Reviewing a minibinder against a xylanase

The target is a xylanase from Actinomycetes, with the sequence: MAGEERQQQQQQDRRAAATIVTSTGKSGNSVAFTFDDGPDPTHTPAMLDVLKKHGVKAVFCLWGDHVRQYPNLVKRIADEGHVLCNHSMSHSDMGGWSAAQVRSDLEATNALIQQAAPGARIAYFRAPYGSWGQAGDVAEQLGMTPLGWRMDIQDWTPPGAGELARRLRDGITPGAVVLMHDGGGDRSQTVQAVDTVIPEFKANGWSFDLPAGG

The starting minibinder is: MRKTKQELKREVQSLLDQALLDVRYQIHLAKKAGIDQGKLNELEAAVRAVFLEEVDKINEVFA

A model of the two together, with the target as the first chain:
């Protein structure tokens, strides 16, 4: 009895993980920058300025609560050509939630994003803490690609802008989806590191792409 | 270096956001350690409700 239930849970977990995107899907020096936990009234505009300066598009995974507070920034993200991603209402660990609880949260978050940026496509969902549970399947049912990452620079600790730039330089691999943050705290180091590395990556032949799917 | 009213508001909001995320991270670790998921879900909801009230107060103070 207990072994059978554990085996079924492992099978469900493997199916969810098999649908989770961690790559651009392109060969060669291709990278996707992604930013969780915005919009933030200070750091999201600063990051958008950096991305515009360098001609780079990225994915922004948003809290519903932040969307409600800063709807003009959501519209700016979309208007400047970036891709929207659902990051739950408030960054709860939903790994143990029922499918109905997950669906309710994701739908409410999507409704807030659509109000702020009418007609913008919400292409991805990223589960807080990578704690997917049933959220990958629910996201797909709602028309979103489950988005993971290949590389996490842990910019939330934070370790210093120089160290973040080093982690980006040393850690990117062809096709990597990179997890970073533009909200949820002081992200000035992340903004600075991104501003530093983009021209270096371009000089070394890297293209900035979107994650596969979407 | 004199800060505007809006810059001061943003700094307070950023600190509040960081505090909420710090609490949620500890709740996530408690869930990972096997502590009562149902009770921790209730705590997350209650913490969110308090923080949303404080956001409203910040908006009024800095209106």
């Amino acid at each position: 009895m207990a072994g059978e239930e554990r085996q079924q849970q492992q099978q469900q977990d493997r199916r969810a993980a098999a649908t989770i995107v961690t790559s651009t899907g392109k060969s060669g020096n291709s990278v996707a920058f992604t930013f969780d936990d915005g919009p933030d009234p200070t750091h999201t505009p600063a990051m958008l300025d950096v991305l515009k300066k360098h001609g780079v598009k990225a994915v922004f995974c948003l809290w519903g609560d932040h969307v409600r507070q800063y709807p003009n920034l959501v519209k700016r993200i979309a208007d400047e050509g970036h891709v929207l991603c659902n990051h739950s209402m408030s960054h709860s660990d939903m790994g143990g939630w029922s499918a109905a609880q997950v669906r309710s949260d994701l739908e409410a978050t999507n409704a807030l994003i659509q109000q702020a940026a009418p007609g913008a496509r919400i292409a991805y969902f990223r589960a807080p803490y990578g704690s997917w549970g049933q959220a990958g399947d629910v996201a797909e049912q709602l028309g979103m690609t489950p988005l993971g990452w290949r590389m996490d620079i842990q910019d939330w600790t934070p370790p210093g802008a120089g160290e973040l730039a080093r982690r980006l330089r040393d850690g990117i691999t062809p096709g990597a989806v990179v997890l970073m943050h533009d909200g949820g705290g002081d992200r000035s180091q992340t903004v600075q590191a991104v501003d530093t590395v983009i021209p270096e990556f371009k000089a070394n032949g890297w293209s900035f792409d979107l994650p596969a799917g979407g | 270096m004199r800060k505007t009213k809006q810059e001061l508001k943003r700094e307070v909001q950023s600190l509040l956001d960081q505090a909420l995320l710090d609490v949620r991270y500890q709740i996530h670790l408690a869930k990972k350690a096997g502590i009562d998921q149902g009770k921790l879900n209730e705590l997350e909801a209650a913490v969110r409700a308090v923080f949303l009230e404080e956001v409203d107060k910040i908006n009024e103070v800095f209106a």

All structures here, and all judgments of whether a mutation strengthens, weakens or maintains binding, are computed rather than measured.

The first step applies R10E+E44S+R48P to the starting design and is far inferior by the score. At the start, binder R10 rests against target P41, binder E44 against target S92, and binder R48 against target S90 and D65, forming a salt bridge with the latter. The variant cannot be placed reliably on the target. Proline removes the bridging charge and may distort helix 2, though the other mutations could share the blame.

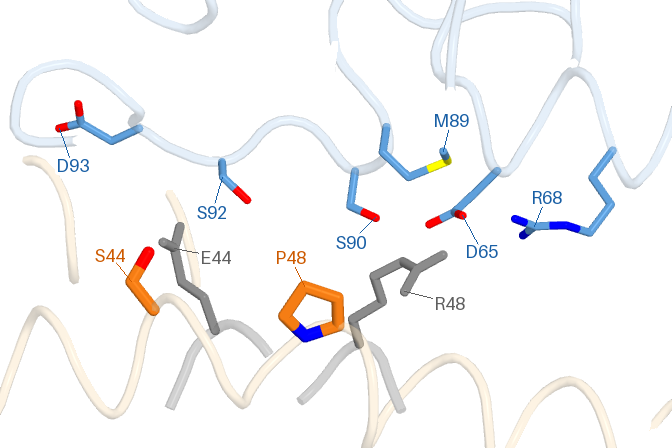
R48P and E44S near target D65, S90 and S92, with old side chains in gray, new ones in orange and target residues in blue. Throughout, dashed lines are the polar contacts of just the one model drawn; some don't hold up in repeat predictions, and the text doesn't count them.

R10K+L21P+L52M also scores as far inferior to the start. Binder L21 normally nestles against target W63, H91 and G184, while binder L52 only grazes target D65 and R68. No dependable binding geometry emerges. The mutations at 10 and 52 are conservative, so the likeliest cause is the proline, which both shrinks a hydrophobic side chain and interrupts the backbone hydrogen bonding of helix 1.

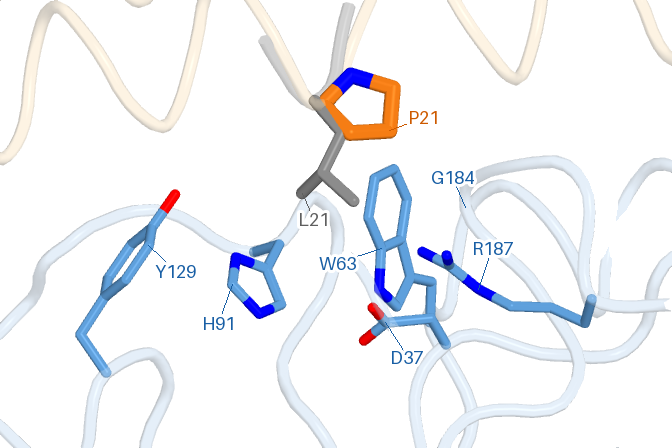
L21P, with target W63, H91, Y129 and G184.

With Q18F+E44Q, the design is again far inferior by the score. Binder Q18 lies against target G185 in a glycine-rich loop, where a rigid aromatic ring may be hard to accommodate. E44Q keeps roughly the same shape beside target S92 but removes a charge. The variant's position on the target is uncertain, and the two effects cannot be separated.

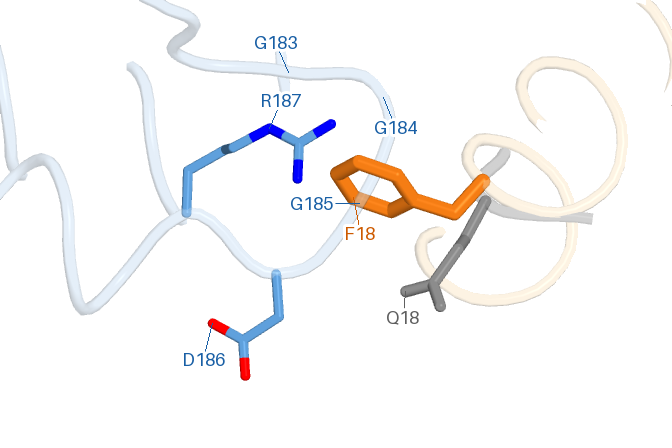
Q18F near target G184, G185 and D186, with the variant laid onto the earlier design's pose.

The score rates Q13A+L20I+R48E far inferior too, so the starting design remains the current lead. Alanine cannot make the hydrogen bond from binder Q13 to target Y70, and isoleucine suits a helix less well than binder L20, which just brushes target W63. R48E puts an acid where a salt bridge to target D65 stood. Repulsion is a plausible explanation, but there is no trustworthy complex in which to check it.

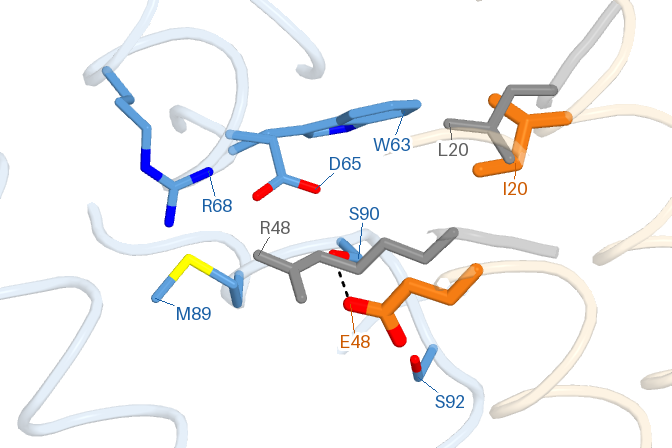
R48E and L20I, with target W63, D65, R68 and S90.

R10N+L20Y+R48K is superior by the score and becomes the current lead. Binder Y20 settles against target W63 and hydrogen-bonds to the backbone of target S90, a pairing of ring and hydroxyl that leucine cannot offer. Binder N10 keeps the contact with target P41, while binder K48 gives up the salt bridge to target D65 and hydrogen-bonds to target S90. Nearby, binder R24 moves its hydrogen bonding from target S90 to the backbone of target H91, and binder S14 bonds to the backbone of target G185. The tyrosine offers an attractive explanation, but this step does not isolate it.

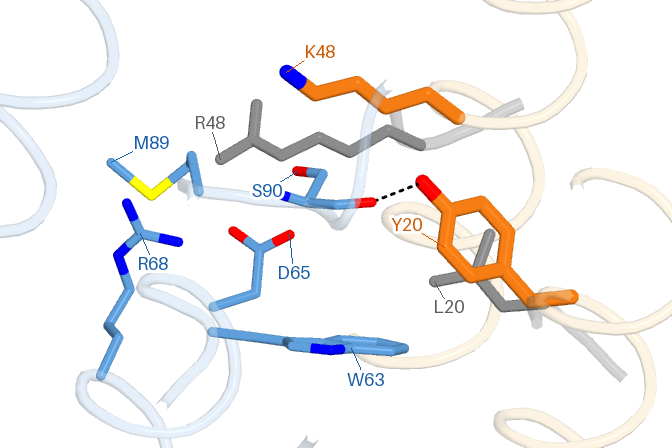
R48K and L20Y, with target W63, D65 and S90.

Adding Q13L+V55L gives a design that is far superior by the score, and both mutations are carried forward. Binder L13 only skims target Q69 and Y70, as Q13 does in the preceding lead, and binder L55 touches target Q69 more lightly than valine does. Binder N59 gains a hydrogen bond to target Q69, while binder R24 loses one to target S92. These contacts do not explain so large a gain. Leucine may help stabilize the binder's own helices, but that is an inference.

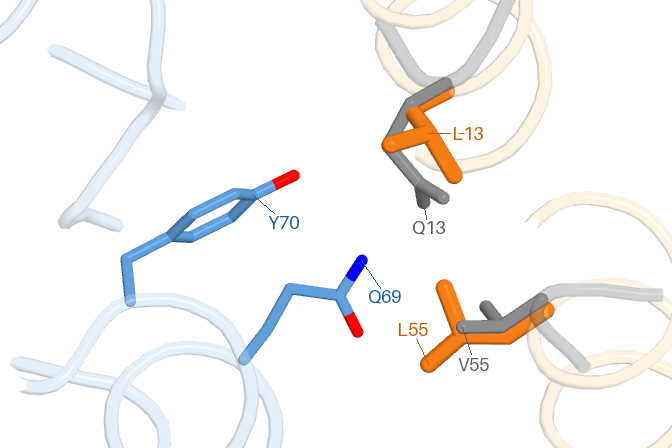
Q13L and V55L beside target Q69 and Y70.

N10M+R24N is far inferior to this new lead by the score. Binder M10 still meets target P41. The larger change is at 24, where the binder's arginine lies along target H91 and S92 and hydrogen-bonds to the H91 backbone. Asparagine makes only a glancing contact with target Y129, and the binder shifts on the target. The shorter side chain probably cannot reach the loop that arginine holds.

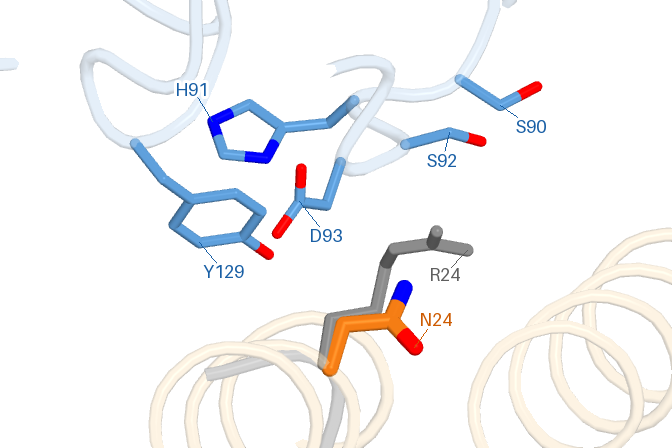
R24N, with target S90, H91, S92 and Y129.

Y20S+R24Q likewise comes out far inferior by the score. Binder S20 has no lasting contact with the target, so the tyrosine's hold on target W63 and S90 is gone. Binder Q24 does touch target H91 and bond to the backbone of target S90, but binder Y25 and F51 lose contact with target W156 and W63, respectively. New hydrogen bonds from binder N10 and K31 evidently do not compensate. Lost aromatic packing may matter as well as the missing arginine.

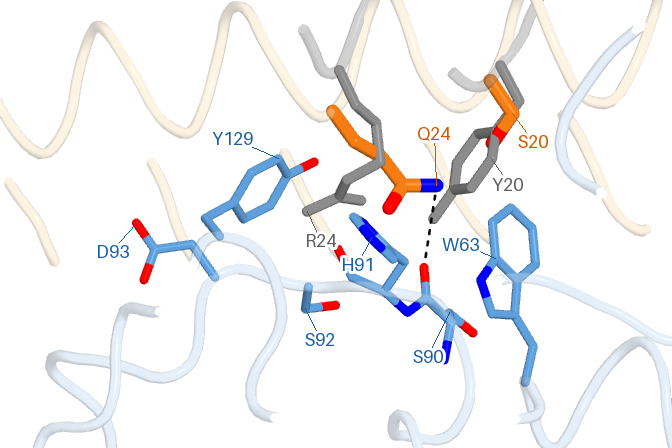
R24Q and Y20S, with target W63, S90, H91 and S92.

The next step, S14K+L21R+K48Y, scores as far inferior to the current lead. L21R puts a charge where leucine fits against target W63, H91 and G184, which is likely to be costly. K48Y removes a positive charge beside target S90, and S14K lengthens a small residue at the edge of target G185 and D186. The prediction does not settle on a complex, and any of these mutations could contribute.

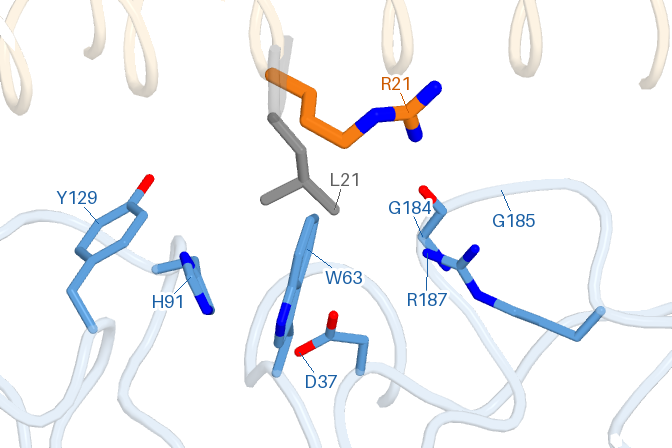
L21R, with target D37, W63, H91 and G184.

By the score, K31Y+F51I is far inferior. Binder Y31 makes fuller contact with target D93 than the lysine does, but binder I51 loses the phenylalanine's contact with target W63. The binder moves, and its R24 and Y25 no longer lie against target H91 and W156, respectively. Although binder E44 and K48 gain hydrogen bonds, added local contacts seem a poor exchange for disturbed packing around the target's aromatic residues.

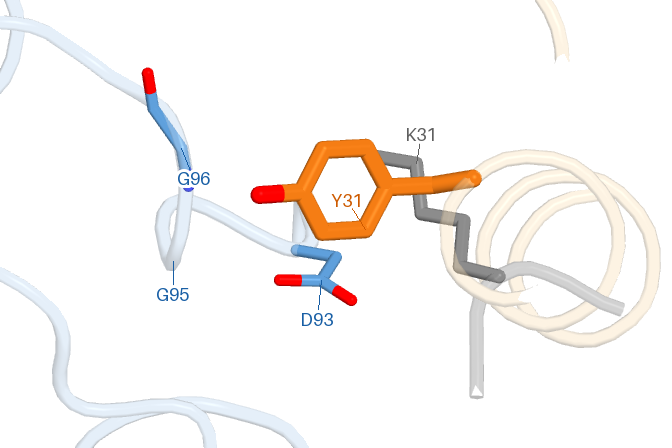
K31Y beside target D93, G95 and G96.

D17N+E44K proves far inferior by the score as well. On paper both mutations relieve repulsion, since binder D17 is close to target D40 and binder E44 is close to target D93. However, D17 also hydrogen-bonds to target H66 and touches target W63 and G184, and the variant has no convincing placement. One or both acids may contribute more than their like-charged neighbors cost.

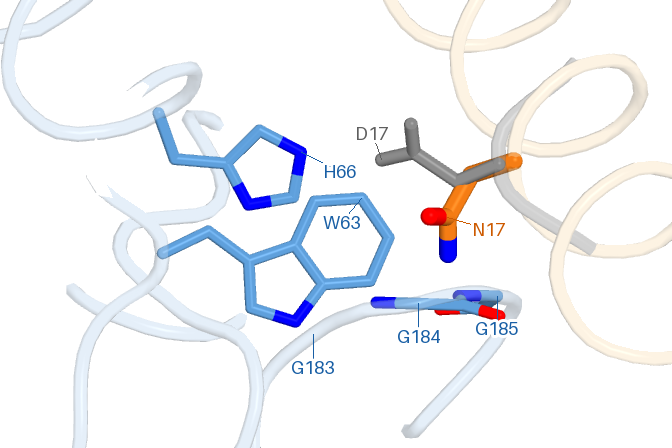
D17N near target W63, H66 and G184, with the variant superimposed on the earlier design's pose.

K48R, made alone, is superior by the score and joins the current lead. The restored arginine recovers the salt bridge to target D65 and stays against target S90, despite the nearby positive charge of target R68. Elsewhere, hydrogen bonds form from binder N10 to target T42, binder R24 to target S92, and binder K31 to the backbone of target D93, while binder R24 and Y25 lose some packing. Arginine's longer reach and broad charged group probably suit D65 better. This also suggests that the earlier gain with lysine came from R10N, L20Y or both.

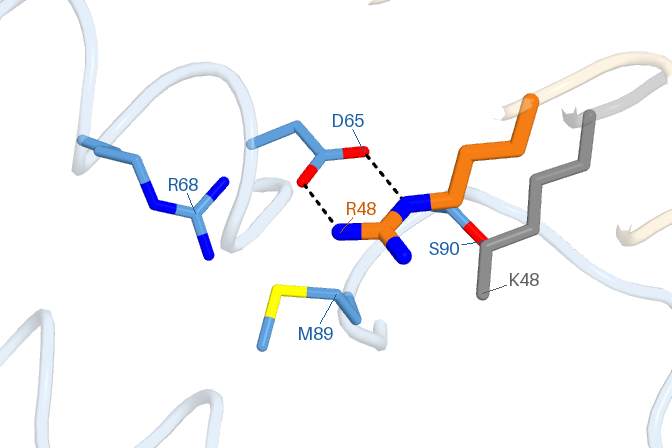
K48R, with target D65, R68, M89 and S90.

The single mutation R24M is far inferior to the updated lead by the score. Binder R24 hydrogen-bonds to target S92 and to the backbone of target S90 and H91. Methionine is long and flexible, but its side chain is uncharged and donates no hydrogen bonds, and the variant cannot be positioned with confidence. The loss belongs to this position alone, and it suggests that the loop needs arginine's polar tip.

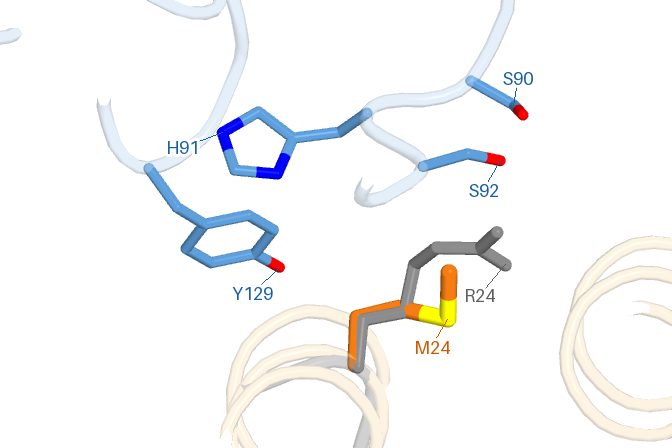
R24M near target S90, H91 and S92, with the variant laid onto the earlier design's pose.

N10M+E44R yields a far inferior design by the score. In the current lead, binder N10 touches target P41 and hydrogen-bonds to target T42, while binder E44 rests on target S92 and bonds to the backbone of target D93. Methionine would give up the T42 bond, and arginine cannot replace glutamate as a hydrogen-bond acceptor. With no reliable model of the complex, either could be responsible.

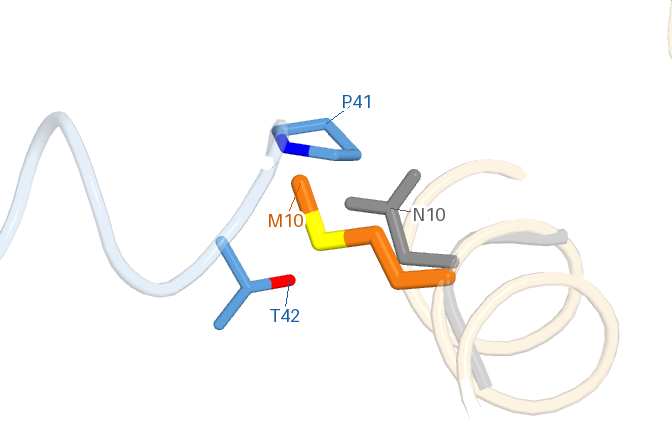
N10M beside target P41 and T42, with the variant overlaid on the earlier design's pose.

For D17N+N41K, the score is again far inferior. Binder D17 hydrogen-bonds to target H66, and binder N41 to target W97, whose ring NH needs an acceptor that lysine's side chain lacks. How the variant would sit is unresolved. D17N has now appeared in two large losses, which hints that H66 prefers a carboxylate, although another mutation accompanies it each time.

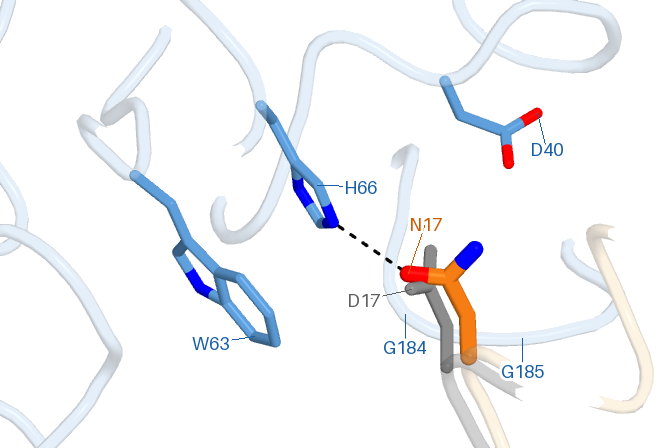
D17N, with target D40, W63, H66 and G184.

N10V+L13F+N59V is far inferior by the score, leaving the current lead unchanged. Binder F13 sits more fully against target P41 and Y70 than leucine does, and binder V10 still touches target P41. The valines, however, forfeit the asparagines' hydrogen bonds to target T42 and Q69. Binder S14 also loses its bond to the backbone of target D186, though binder D17 and Q18 gain contacts along that loop. Extra hydrophobic contact apparently does not replace the polar contacts at this end of the interface.

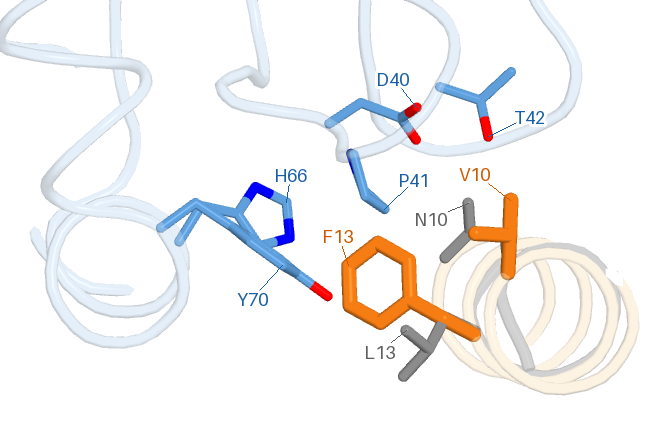
L13F and N10V, with target P41, T42 and Y70.

The best design overall carries R10N+Q13L+L20Y+V55L, with position 48 back at its original arginine. It is far superior to the start by the score, and its interface is predicted with confidence.

Its sequence is: MRKTKQELKNEVLSLLDQAYLDVRYQIHLAKKAGIDQGKLNELEAAVRAVFLEELDKINEVFA

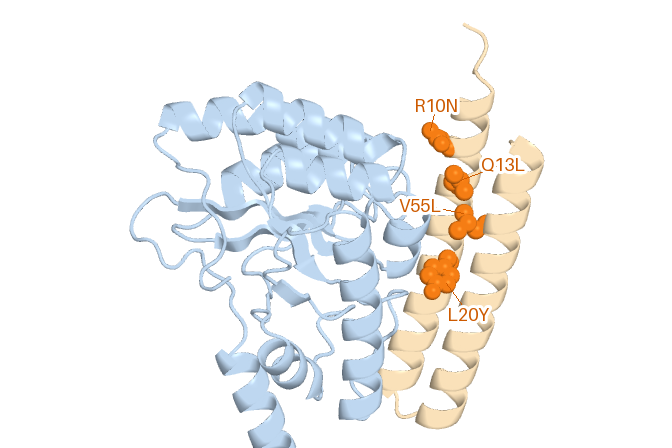
The whole final complex, with the target in pale blue, the binder in pale orange and the side chains that differ from the start as orange spheres.

The predictions favor a binder whose first helix combines hydrophobic packing with hydrogen bonds to the target's loops. At the center, binder Y20 supplies a ring for target W63 and a hydroxyl for the backbone of target S90, and binder L21 fits against target W63, H91 and G184. The best-supported preferences, each tested alone, are arginine over methionine at binder 24, where it bonds to target S90, H91 and S92, and arginine over lysine at binder 48, where it pairs with target D65.

Around that center, the favored design places polar side chains against polar partners: binder N10 with target T42, binder D17 with target H66, binder N41 with target W97, binder E44 with the backbone of target D93, and binder N59 with target Q69. Leucines at binder 13 and 55 are favored as a pair despite modest contact, and binder F51 appears worth keeping. All of these preferences rest on combined mutations. Binder Y25, H28 and K31 cover target Y129 and D93 in the model, though the first two are never varied.

The predictions argue against proline within the helices, a charge at binder 21, an acid at 48, smaller side chains at 20 and 24, and trading the outer hydrogen bonds for hydrophobic bulk. They also give no support to removing the binder's acids at 17 and 44 merely because a target acid lies nearby.